# Designing a nanobody against UDP-N-acetylmuramoylalanine--D-glutamate ligase

The target is UDP-N-acetylmuramoylalanine--D-glutamate ligase from Paenibacillus, possibly just one domain of it.

Target sequence: MTIYIEFCTSNSYFGTDQALQKLEGQYDCQVIEYGCLTSCGQCYLMPFAYVDGDWVEAPTAEELYDKICRRLEALAEGREPED

Starting nanobody, numbered sequentially along the chain: QVQLQESGGGLVAAGGSLRLSCAASGNVDDLKHMGWYRQAPGKERELVASILHSGTARYADSVKGRFTISRDNAKNTVYLAMASLKPEDTAVYYCAASKKIILFRRLYREDAWDYWGQGTQVTVSS

This is the structural model for those sequences.
């Protein structure tokens, strides 16, 4: 089963799209953009994504990327994600 | 692009040891994940062990405690040290590699791996 990293179009305001595109080059995952992933109000509050169905958020797109990397590293090692 | 060549297979008595090697050549920068699969006659290919570029290794339950995977990043070579061999370990052993970190849930899926070797036969006699 493919691992998906899902974000919404409006969240690209924070630079989420540019930050998350790098993940496909490093991890066996697929980054997918949706028009509306949750209620639309949340897309404007802060950077976020679903990582394998789990909500992950951070104050900046760069911090979101780092959080997701740590989560994916834990998943690659069979550990529980800490964030 | 990347070629994988296994070696070290052969015939060994039960309780014996073998060390398999897999040398990677071609465009070998950034091989992040390497591993060993095996396929016994009439069975599906199964993951035996995997190792990340960081050195983190995982093993199938059936080989845990008997097999050790290691890698030499300078030589782009992965090894499988097999000890306490049993007739049930008889199989063709395949080397696999990926330029991406493969997540735990996907390690057991053949389609997660980018490159495959041709295989080396290991036969364990009673």
């Amino acid at each position: 089963m493919t691992i998906y990293i899902e974000f919404c179009t409006s969240n690209s305001y924070f630079g989420t799209d540019q930050a998350l595109q790098k993940l496909e080059g490093q991890y066996d995952c697929q980054v997918i953009e949706y028009g509306c992933l949750t209620s639309c109000g949340q897309c404007y509050l802060m950077p976020f994504a679903y990582v394998d169905g789990d909500w992950v958020e951070a104050p900046t797109a760069e911090e979101l990327y780092d959080k997701i990397c740590r989560r994916l590293e834990a998943l690659a090692e069979g550990r529980e994600p800490e964030d | 692009q990347v070629q994988l060549q296994e070696s070290g297979g052969g015939l060994v008595a039960a309780g014996g040891s073998l060390r398999l090697s897999c040398a990677a050549s071609g465009n070998v920068d950034d091989l992040k994940h390497m591993g060993w699969y095996r396929q016994a006659p009439g069975k599906e290919r199964e993951l035996v062990a995997s190792i990340l570029h960081s050195g983190t290794a995982r093993y199938a339950d059936s080989v845990k405690g008997r097999f050790t995977i290691s890698r030499d990043n300078a030589k782009n070579t992965v090894y499988l040290a097999m000890a306490s061999l049993k007739p049930e370990d008889t199989a063709v052993y395949y080397c696999a590699a990926s330029k991406k970190i493969i997540l735990f849930r996907r390690l057991y899926r053949e389609d997660a791996w980018d490159y495959w070797g041709q295989g080396t036969q290991v036969t364990v006699s009673s």

Every structure and change in binding described here is a computational prediction, not an experimental observation.

## Round 1: T56V and L103F

What do T56V in CDR2 and L103F in CDR3 do for the starting nanobody?

They are predicted to stabilize the complex greatly. The starting design has no reliable placement on the target, but now the binder's V56 rests against target E77, and its F103 nestles among target I3, Y27, D28, L72, L75 and A76. A large, nonpolar ring plausibly suits this mostly hydrophobic patch, although the two substitutions arrive together and neither can take sole credit. This becomes the best design so far.

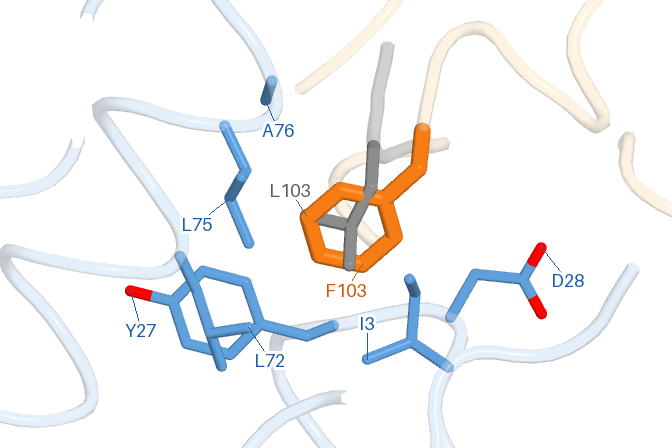
L103F is shown among target I3, Y27, D28, L72, L75 and A76, with the old side chain gray, the new one orange and the target's residues blue. Dashes in these pictures mark polar contacts in a single prediction; the description keeps to bonds found in a majority of the models.

## Round 2: D30S and F104W

How does the design respond to D30S in CDR1 together with F104W in CDR3?

The predicted effect is neutral. Neither position holds a lasting contact with the target before or after. Elsewhere, the binder's R105 gains contact with target M1 and I3, while its R58 loses a hydrogen bond to the backbone of target A76. These shifts may offset each other, and the pair is not kept.

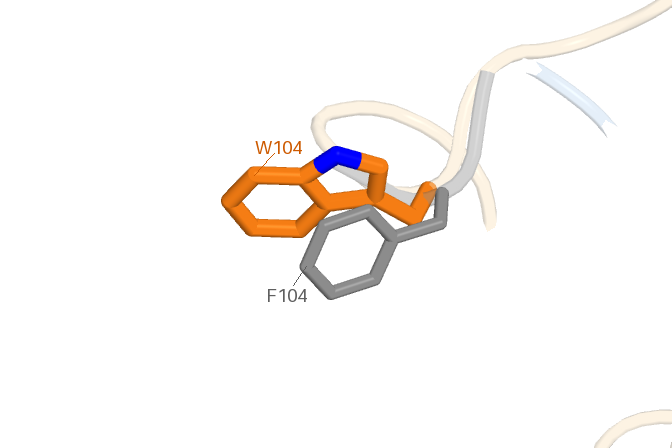
F104W is shown with no target residue close enough to draw.

## Round 3: F104W

What does F104W do without D30S?

It is expected neither to help nor to hurt. The larger ring still finds no steady partner. The binder's R105 again reaches target M1, and its R58 again lets go of target A76. The similar result suggests that D30S mattered little, and the round 1 design stays in place.

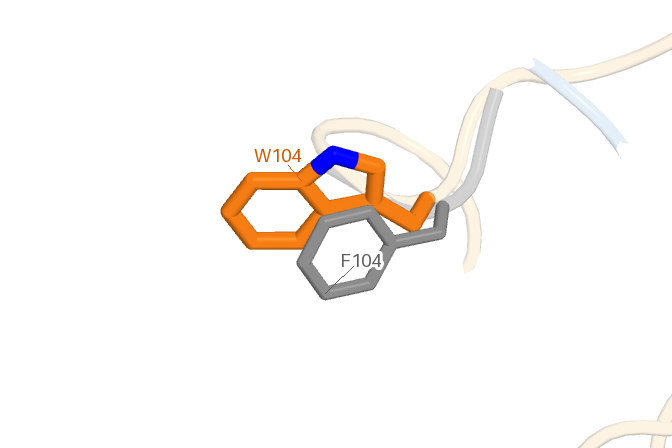
F104W appears alone, with no target residue within drawing range.

## Round 4: I101A and F103L

What happens when I101A and F103L shrink two CDR3 side chains?

The pair is predicted to destabilize the complex. The binder's A101 keeps isoleucine's backbone hydrogen bonds with target Q26 and D28 and its contact with Y27. L103 still meets target I3, L72, L75 and A76, but no longer reaches Y27 or D28. The binder's R58 also loses its bond to target A76.

New contacts, including a backbone hydrogen bond from the binder's F104 to target L75, do not compensate. Leucine probably fills the patch less completely than phenylalanine, though the smaller alanine may also cost something. Both substitutions are dropped.

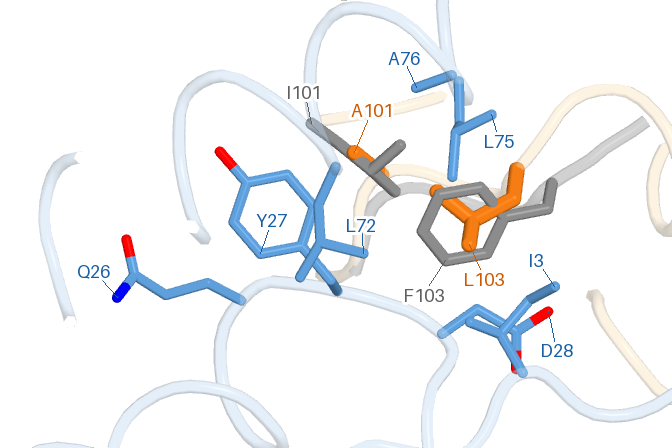
F103L and I101A are shown with target I3, Q26, Y27, D28, L72, L75 and A76.

## Round 5: L52K and S54N

How do L52K and S54N in CDR2 affect the complex?

Their predicted effect is strongly negative, and the nanobody no longer has a reliable placement. In the best design so far, the binder's L52 lies against target A76 and E77, and its S54 hydrogen-bonds to E77. Lysine might seem a natural partner for glutamate, but this spot may need compact nonpolar packing, or asparagine may not reproduce serine's bond. Neither is kept.

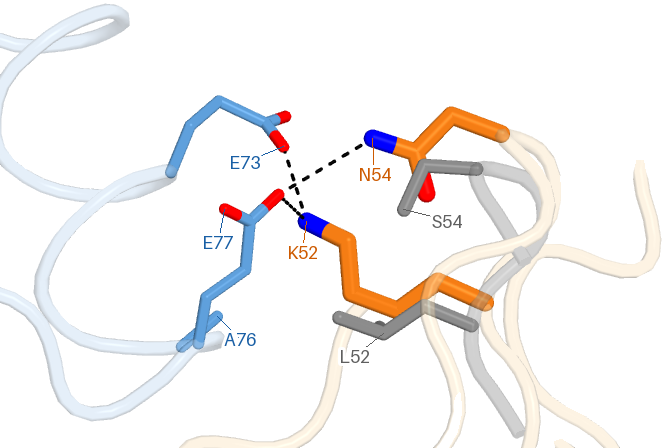
L52K and S54N are shown near target E73, A76 and E77.

## Round 6: L52V and R106K

What follows from the chemically conservative pair L52V and R106K?

They are expected to hurt badly, again leaving no dependable pose. Valine is shorter than the binder's L52 and may fall short of target A76 and E77. The binder's R106 touches target M1 and forms a salt bridge with D28, and lysine retains the charge without arginine's broad hydrogen-bonding tip. Either change could be responsible, and both are discarded.

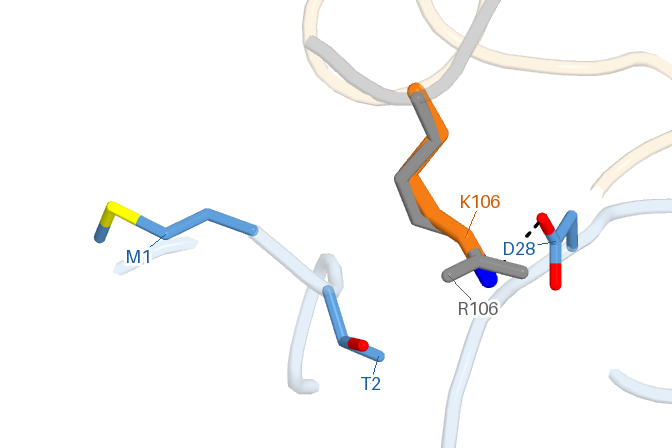
R106K is shown with target M1, T2 and D28.

## Round 7: Y108D, A112V and D114N

What comes of Y108D, A112V and D114N, farther along CDR3?

The predicted effect is positive. The substituted residues' own contacts do not explain it: binder positions 108 and 114 have no steady partners, and 112 only grazes target D28 as either alanine or valine.

The binder's R105, however, now touches target M1 and hydrogen-bonds to the backbone of T2, while its R58 moves its backbone bond from target A76 to E77. The substitutions may act indirectly through the loop's shape. All three are carried forward in the new best design so far.

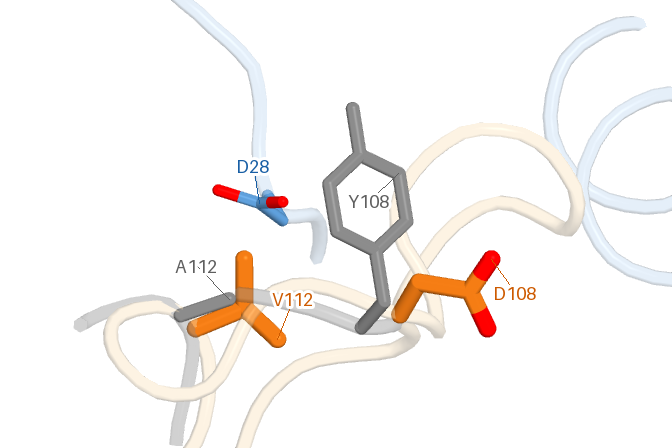
A112V and Y108D are shown with target D28.

## Round 8: L52I

Does it matter when L52I replaces leucine with its isomer?

Yes, the swap is predicted to destabilize the complex. Both binder side chains lie against target E77, so the contacts do not reveal why. Isoleucine branches closer to the backbone, which suggests that shape matters here as well as hydrophobicity. Leucine stays.

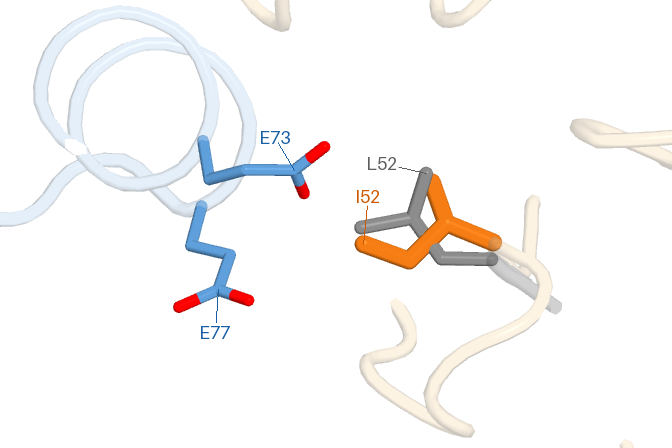
L52I is shown beside target E73 and E77.

## Round 9: F104W

How does F104W fare in the design from round 7?

It is predicted to leave stability about the same. The binder's F104 skims target L75 and A76, and tryptophan skims only L75. Its R106 gains a hydrogen bond to target T2, while its R58 loses the one to the E77 backbone. The substitution is not adopted.

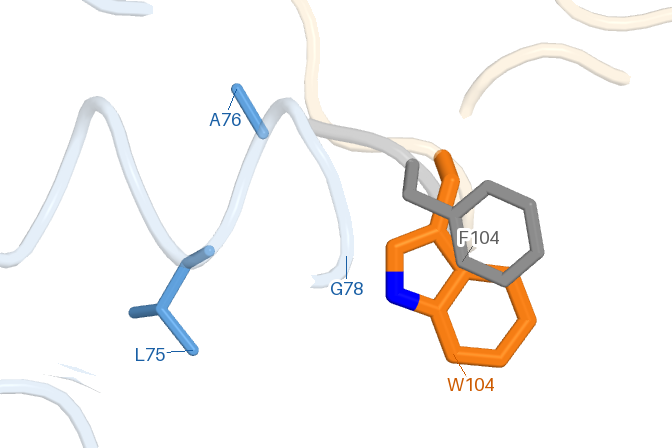
F104W is shown near target L75, A76 and G78.

## Round 10: H33D and F104W

What happens when H33D in CDR1 accompanies F104W?

The combination is expected to help. The binder's W104 goes from phenylalanine's glancing contact to a backbone hydrogen bond with target A76 and packing against E77 and G78. Its H53 gains a hydrogen bond to target E73, its K100 shifts contact from target G25 to D28, and its R58 releases E77.

Binder position 33 has no steady target contact as either residue. Since F104W alone was neutral in this same design, H33D appears to matter, perhaps by repositioning the loops. Whether it would help without tryptophan is untested. Both join the best design so far.

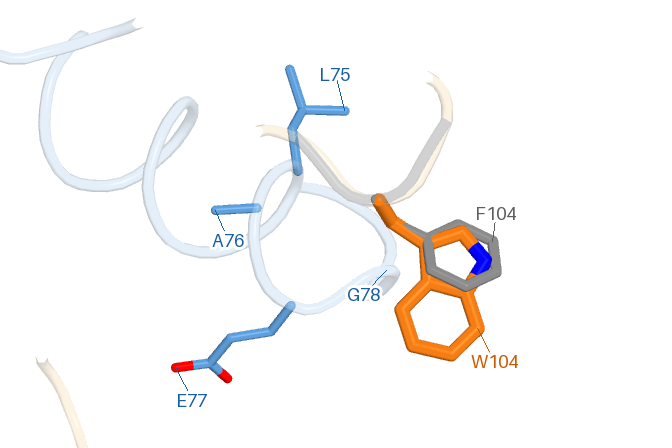
F104W is shown with target L75, A76, E77 and G78.

## Round 11: I102F and F103Y

What is the effect of I102F and F103Y in CDR3?

They are predicted to destabilize the complex severely, and no trustworthy pose remains. The binder's I102 only brushes target D28 and A76, whereas its F103 is surrounded by target I3, Y27, D28, C29, L72, L75 and A76. Tyrosine's hydroxyl may be hard to bury there, or a ring at 102 may disturb the loop. The pair is set aside.

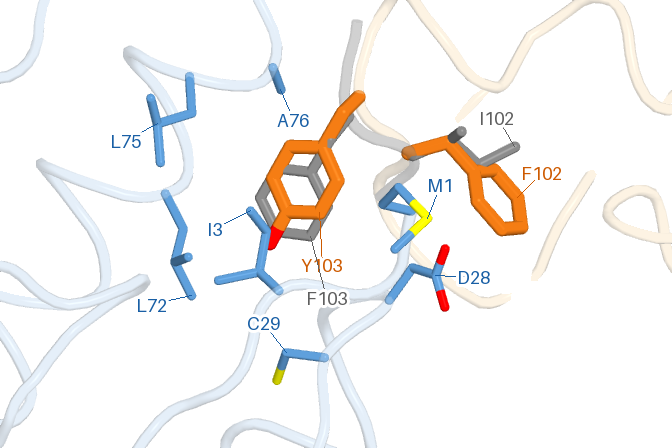
F103Y and I102F are shown with target M1, I3, D28, C29, L72, L75 and A76.

## Round 12: A57T

What does A57T in CDR2 contribute?

It is predicted to stabilize the complex. Neither alanine nor threonine holds a steady target contact, and the only other change is that the binder's R106 stops touching target M1. The contacts therefore leave the gain unexplained, though threonine's preference for extended backbone shapes might steady this part of the nanobody. A57T is carried forward in the best design so far.

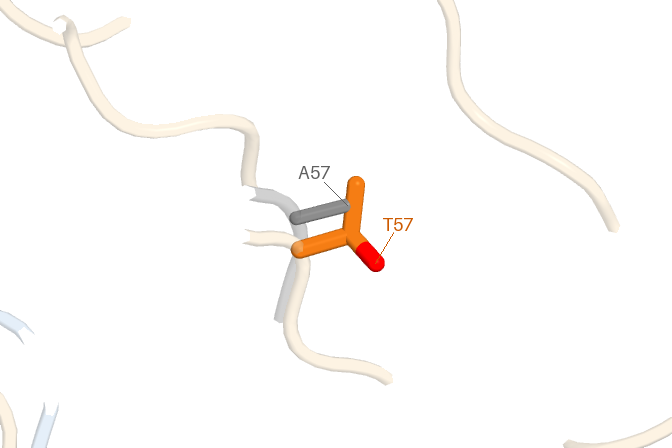
A57T is shown without target residues, as none is close enough to draw.

## Round 13: I102Y, W104L and R105L

How does CDR3 respond to I102Y, W104L and R105L?

The predicted effect is heavily negative, with no reliable placement left. Beforehand, the binder's W104 forms backbone hydrogen bonds with target L75 and A76 and lies against E77 and G78. Its R105 bonds to the backbone of target M1 and T2, leans on M1 and I3, and forms a salt bridge with target D52.

Leucine offers neither tryptophan's broad surface nor arginine's charge. With the lightly touching binder I102 also replaced, the cause cannot be singled out. None of the three is retained.

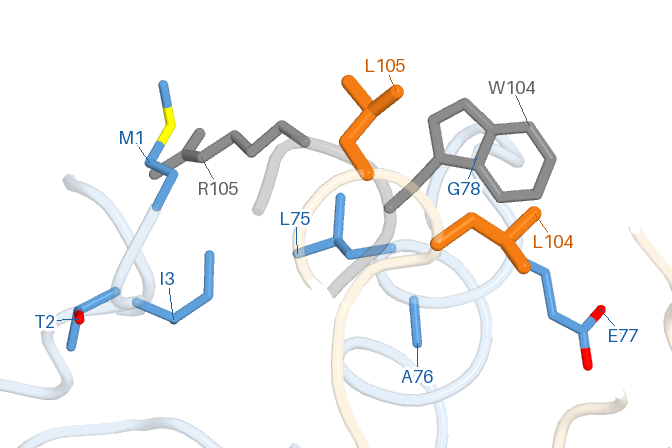
W104L and R105L are shown with target M1, T2, I3, L75, A76, E77 and G78.

## Round 14: I102K

What does I102K do by itself?

It is expected to hurt greatly, and the pose again becomes uncertain. The binder's I102 makes only slight contact with target D28 and A76, and the nearby acid does not rescue lysine. Designs with phenylalanine, tyrosine or lysine here all lose their pose, so isoleucine's compact, branched shape may support the loop. Position 102 could thus account for rounds 11 and 13 as well. Isoleucine stays.

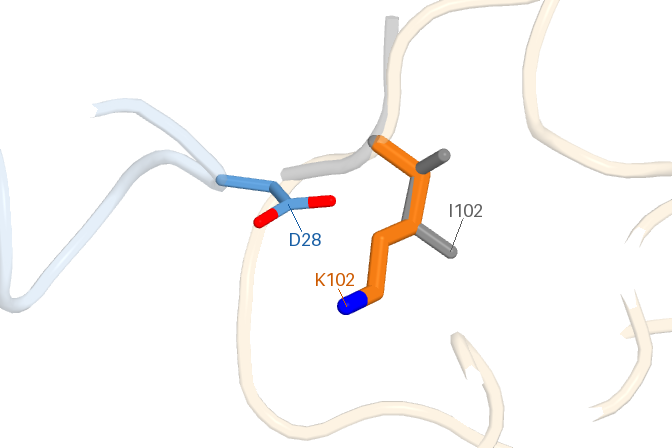
I102K is shown near target D28.

## Round 15: S54K and R105F

What results from S54K in CDR2 with R105F in CDR3?

A large destabilization is predicted. The binder's K54 trades serine's hydrogen bond to target E77 for a salt bridge with E73. F105 keeps contact with target I3 but loses arginine's links to M1, T2 and D52, and the binder's W104 slips off target E77.

The binder's R58 and R106 gain bonds to the backbone of target E77 and M1, respectively, without making up the difference. Losing arginine's polar network is a likely cause, though S54K may contribute. Both are rejected.

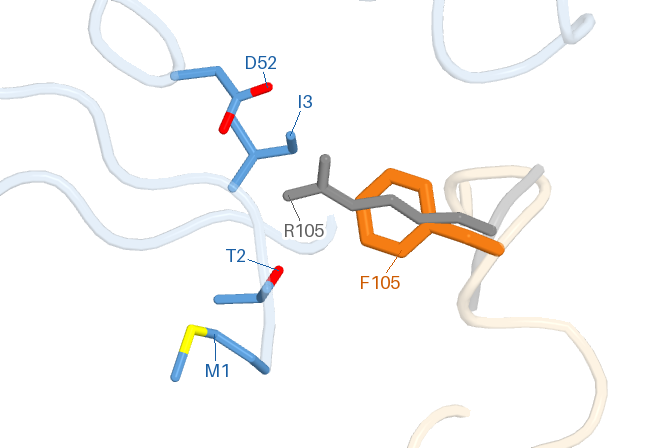
R105F is shown with target M1, T2, I3 and D52.

## Round 16: R106L

How does the single substitution R106L affect the design?

Its predicted effect is negative. The binder's R106 touches target T2 and forms a salt bridge with D28, while leucine only touches M1. The neighboring R105 also loses its packing against target M1 and its bond to the T2 backbone. Arginine at 106 thus seems both to pair with the acid and to position its neighbor, and it is retained.

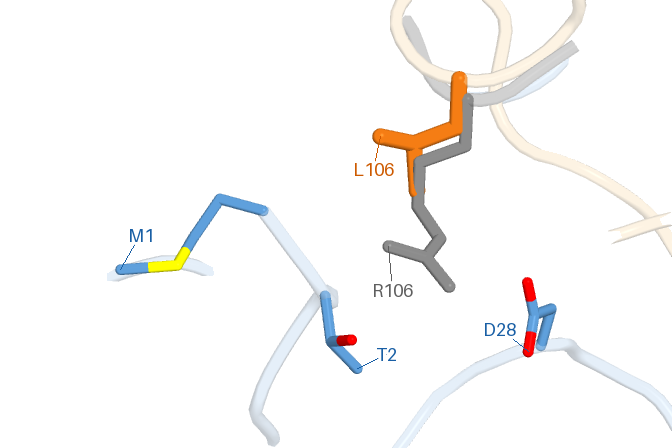
R106L is shown beside target M1, T2 and D28.

## Round 17: V56H and R105K

What happens with V56H and the charge-preserving R105K?

They are expected to hurt substantially. The binder's H56 keeps valine's contact with target E77 and adds a hydrogen bond to its backbone, and R106 picks up contact with target M1. K105, however, holds none of arginine's contacts with target M1, T2, I3 or D52. Positive charge alone appears insufficient at 105, although V56H is not tested separately. Neither is kept.

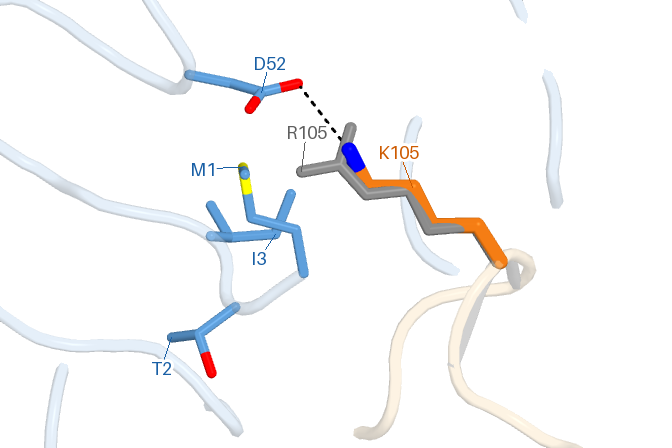
R105K is shown with target M1, T2, I3 and D52.

## Round 18: V56M, F103L and R105H

What do V56M, F103L and R105H do together?

They are predicted to destabilize the complex markedly. The binder's M56 touches target E77 as valine does, but L103 gives up target Y27, D28, C29 and L72. H105 keeps the bond to the target's M1 backbone and contact with I3, while losing T2 and the salt bridge to D52.

The binder's W104 now only rests against target A76 instead of hydrogen-bonding to it, and added contacts from its R106 to target M1 and D28 do not compensate. The losses at 103 and 105 echo earlier rounds, but their shares cannot be separated. All three are dropped.

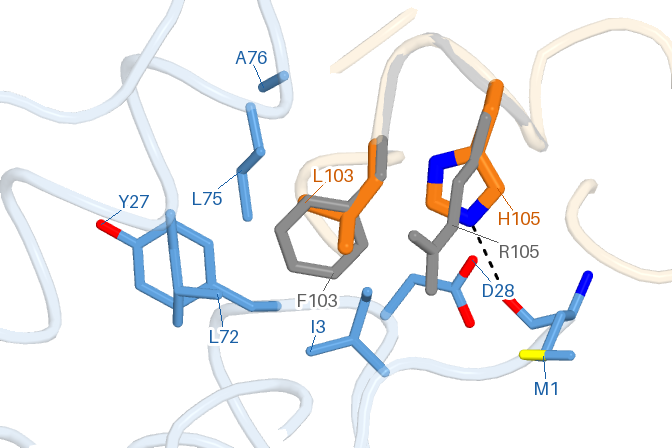
F103L and R105H are shown with target M1, I3, Y27, D28, L72, L75 and A76.

## What this target wants from a binder

The best design overall comes from round 12 and carries H33D, T56V, A57T, L103F, F104W, Y108D, A112V and D114N. It has a confidently modelled interface and is predicted to form a far more stable complex than the starting nanobody.

Final sequence: QVQLQESGGGLVAAGGSLRLSCAASGNVDDLKDMGWYRQAPGKERELVASILHSGVTRYADSVKGRFTISRDNAKNTVYLAMASLKPEDTAVYYCAASKKIIFWRRLDREDVWNYWGQGTQVTVSS

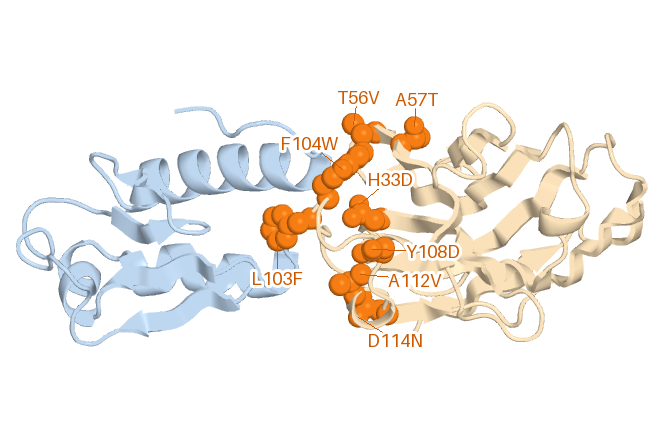
The final complex is shown with the target pale blue, the binder pale orange and the side chains that differ from the start as orange spheres.

The predictions favor an interface carried by binder positions 100 to 106. At its center, F103 fills the largely hydrophobic patch around target I3, Y27, L72, L75 and A76. On one side, K100 bonds to the backbone of target E24 and lies along G25 to D28, while I101 pairs its backbone with Q26 and D28. On the other, W104 pairs its backbone with target L75 and A76 and covers E77 and G78, though tryptophan is favored only in company with H33D.

Arginine is preferred at both 105 and 106. The binder's R105 links the target's N-terminus and D52, and its R106 pairs with target D28. In CDR2, the predictions favor nonpolar L52 and V56 against target E77, with H53 and small, polar S54 hydrogen-bonding to target E73 and E77, respectively.

The predictions argue against replacing the binder's L52, I102 or R106, each of which loses out to no tested substitution and suffers from even a single one. They also disfavor leucine at 103 and any of the tested alternatives to R105, though those appear only in combinations. Adding lysine near the target's acids brings no predicted gain in any design tried, whereas changes just outside the contact surface, such as A57T, are worth exploring.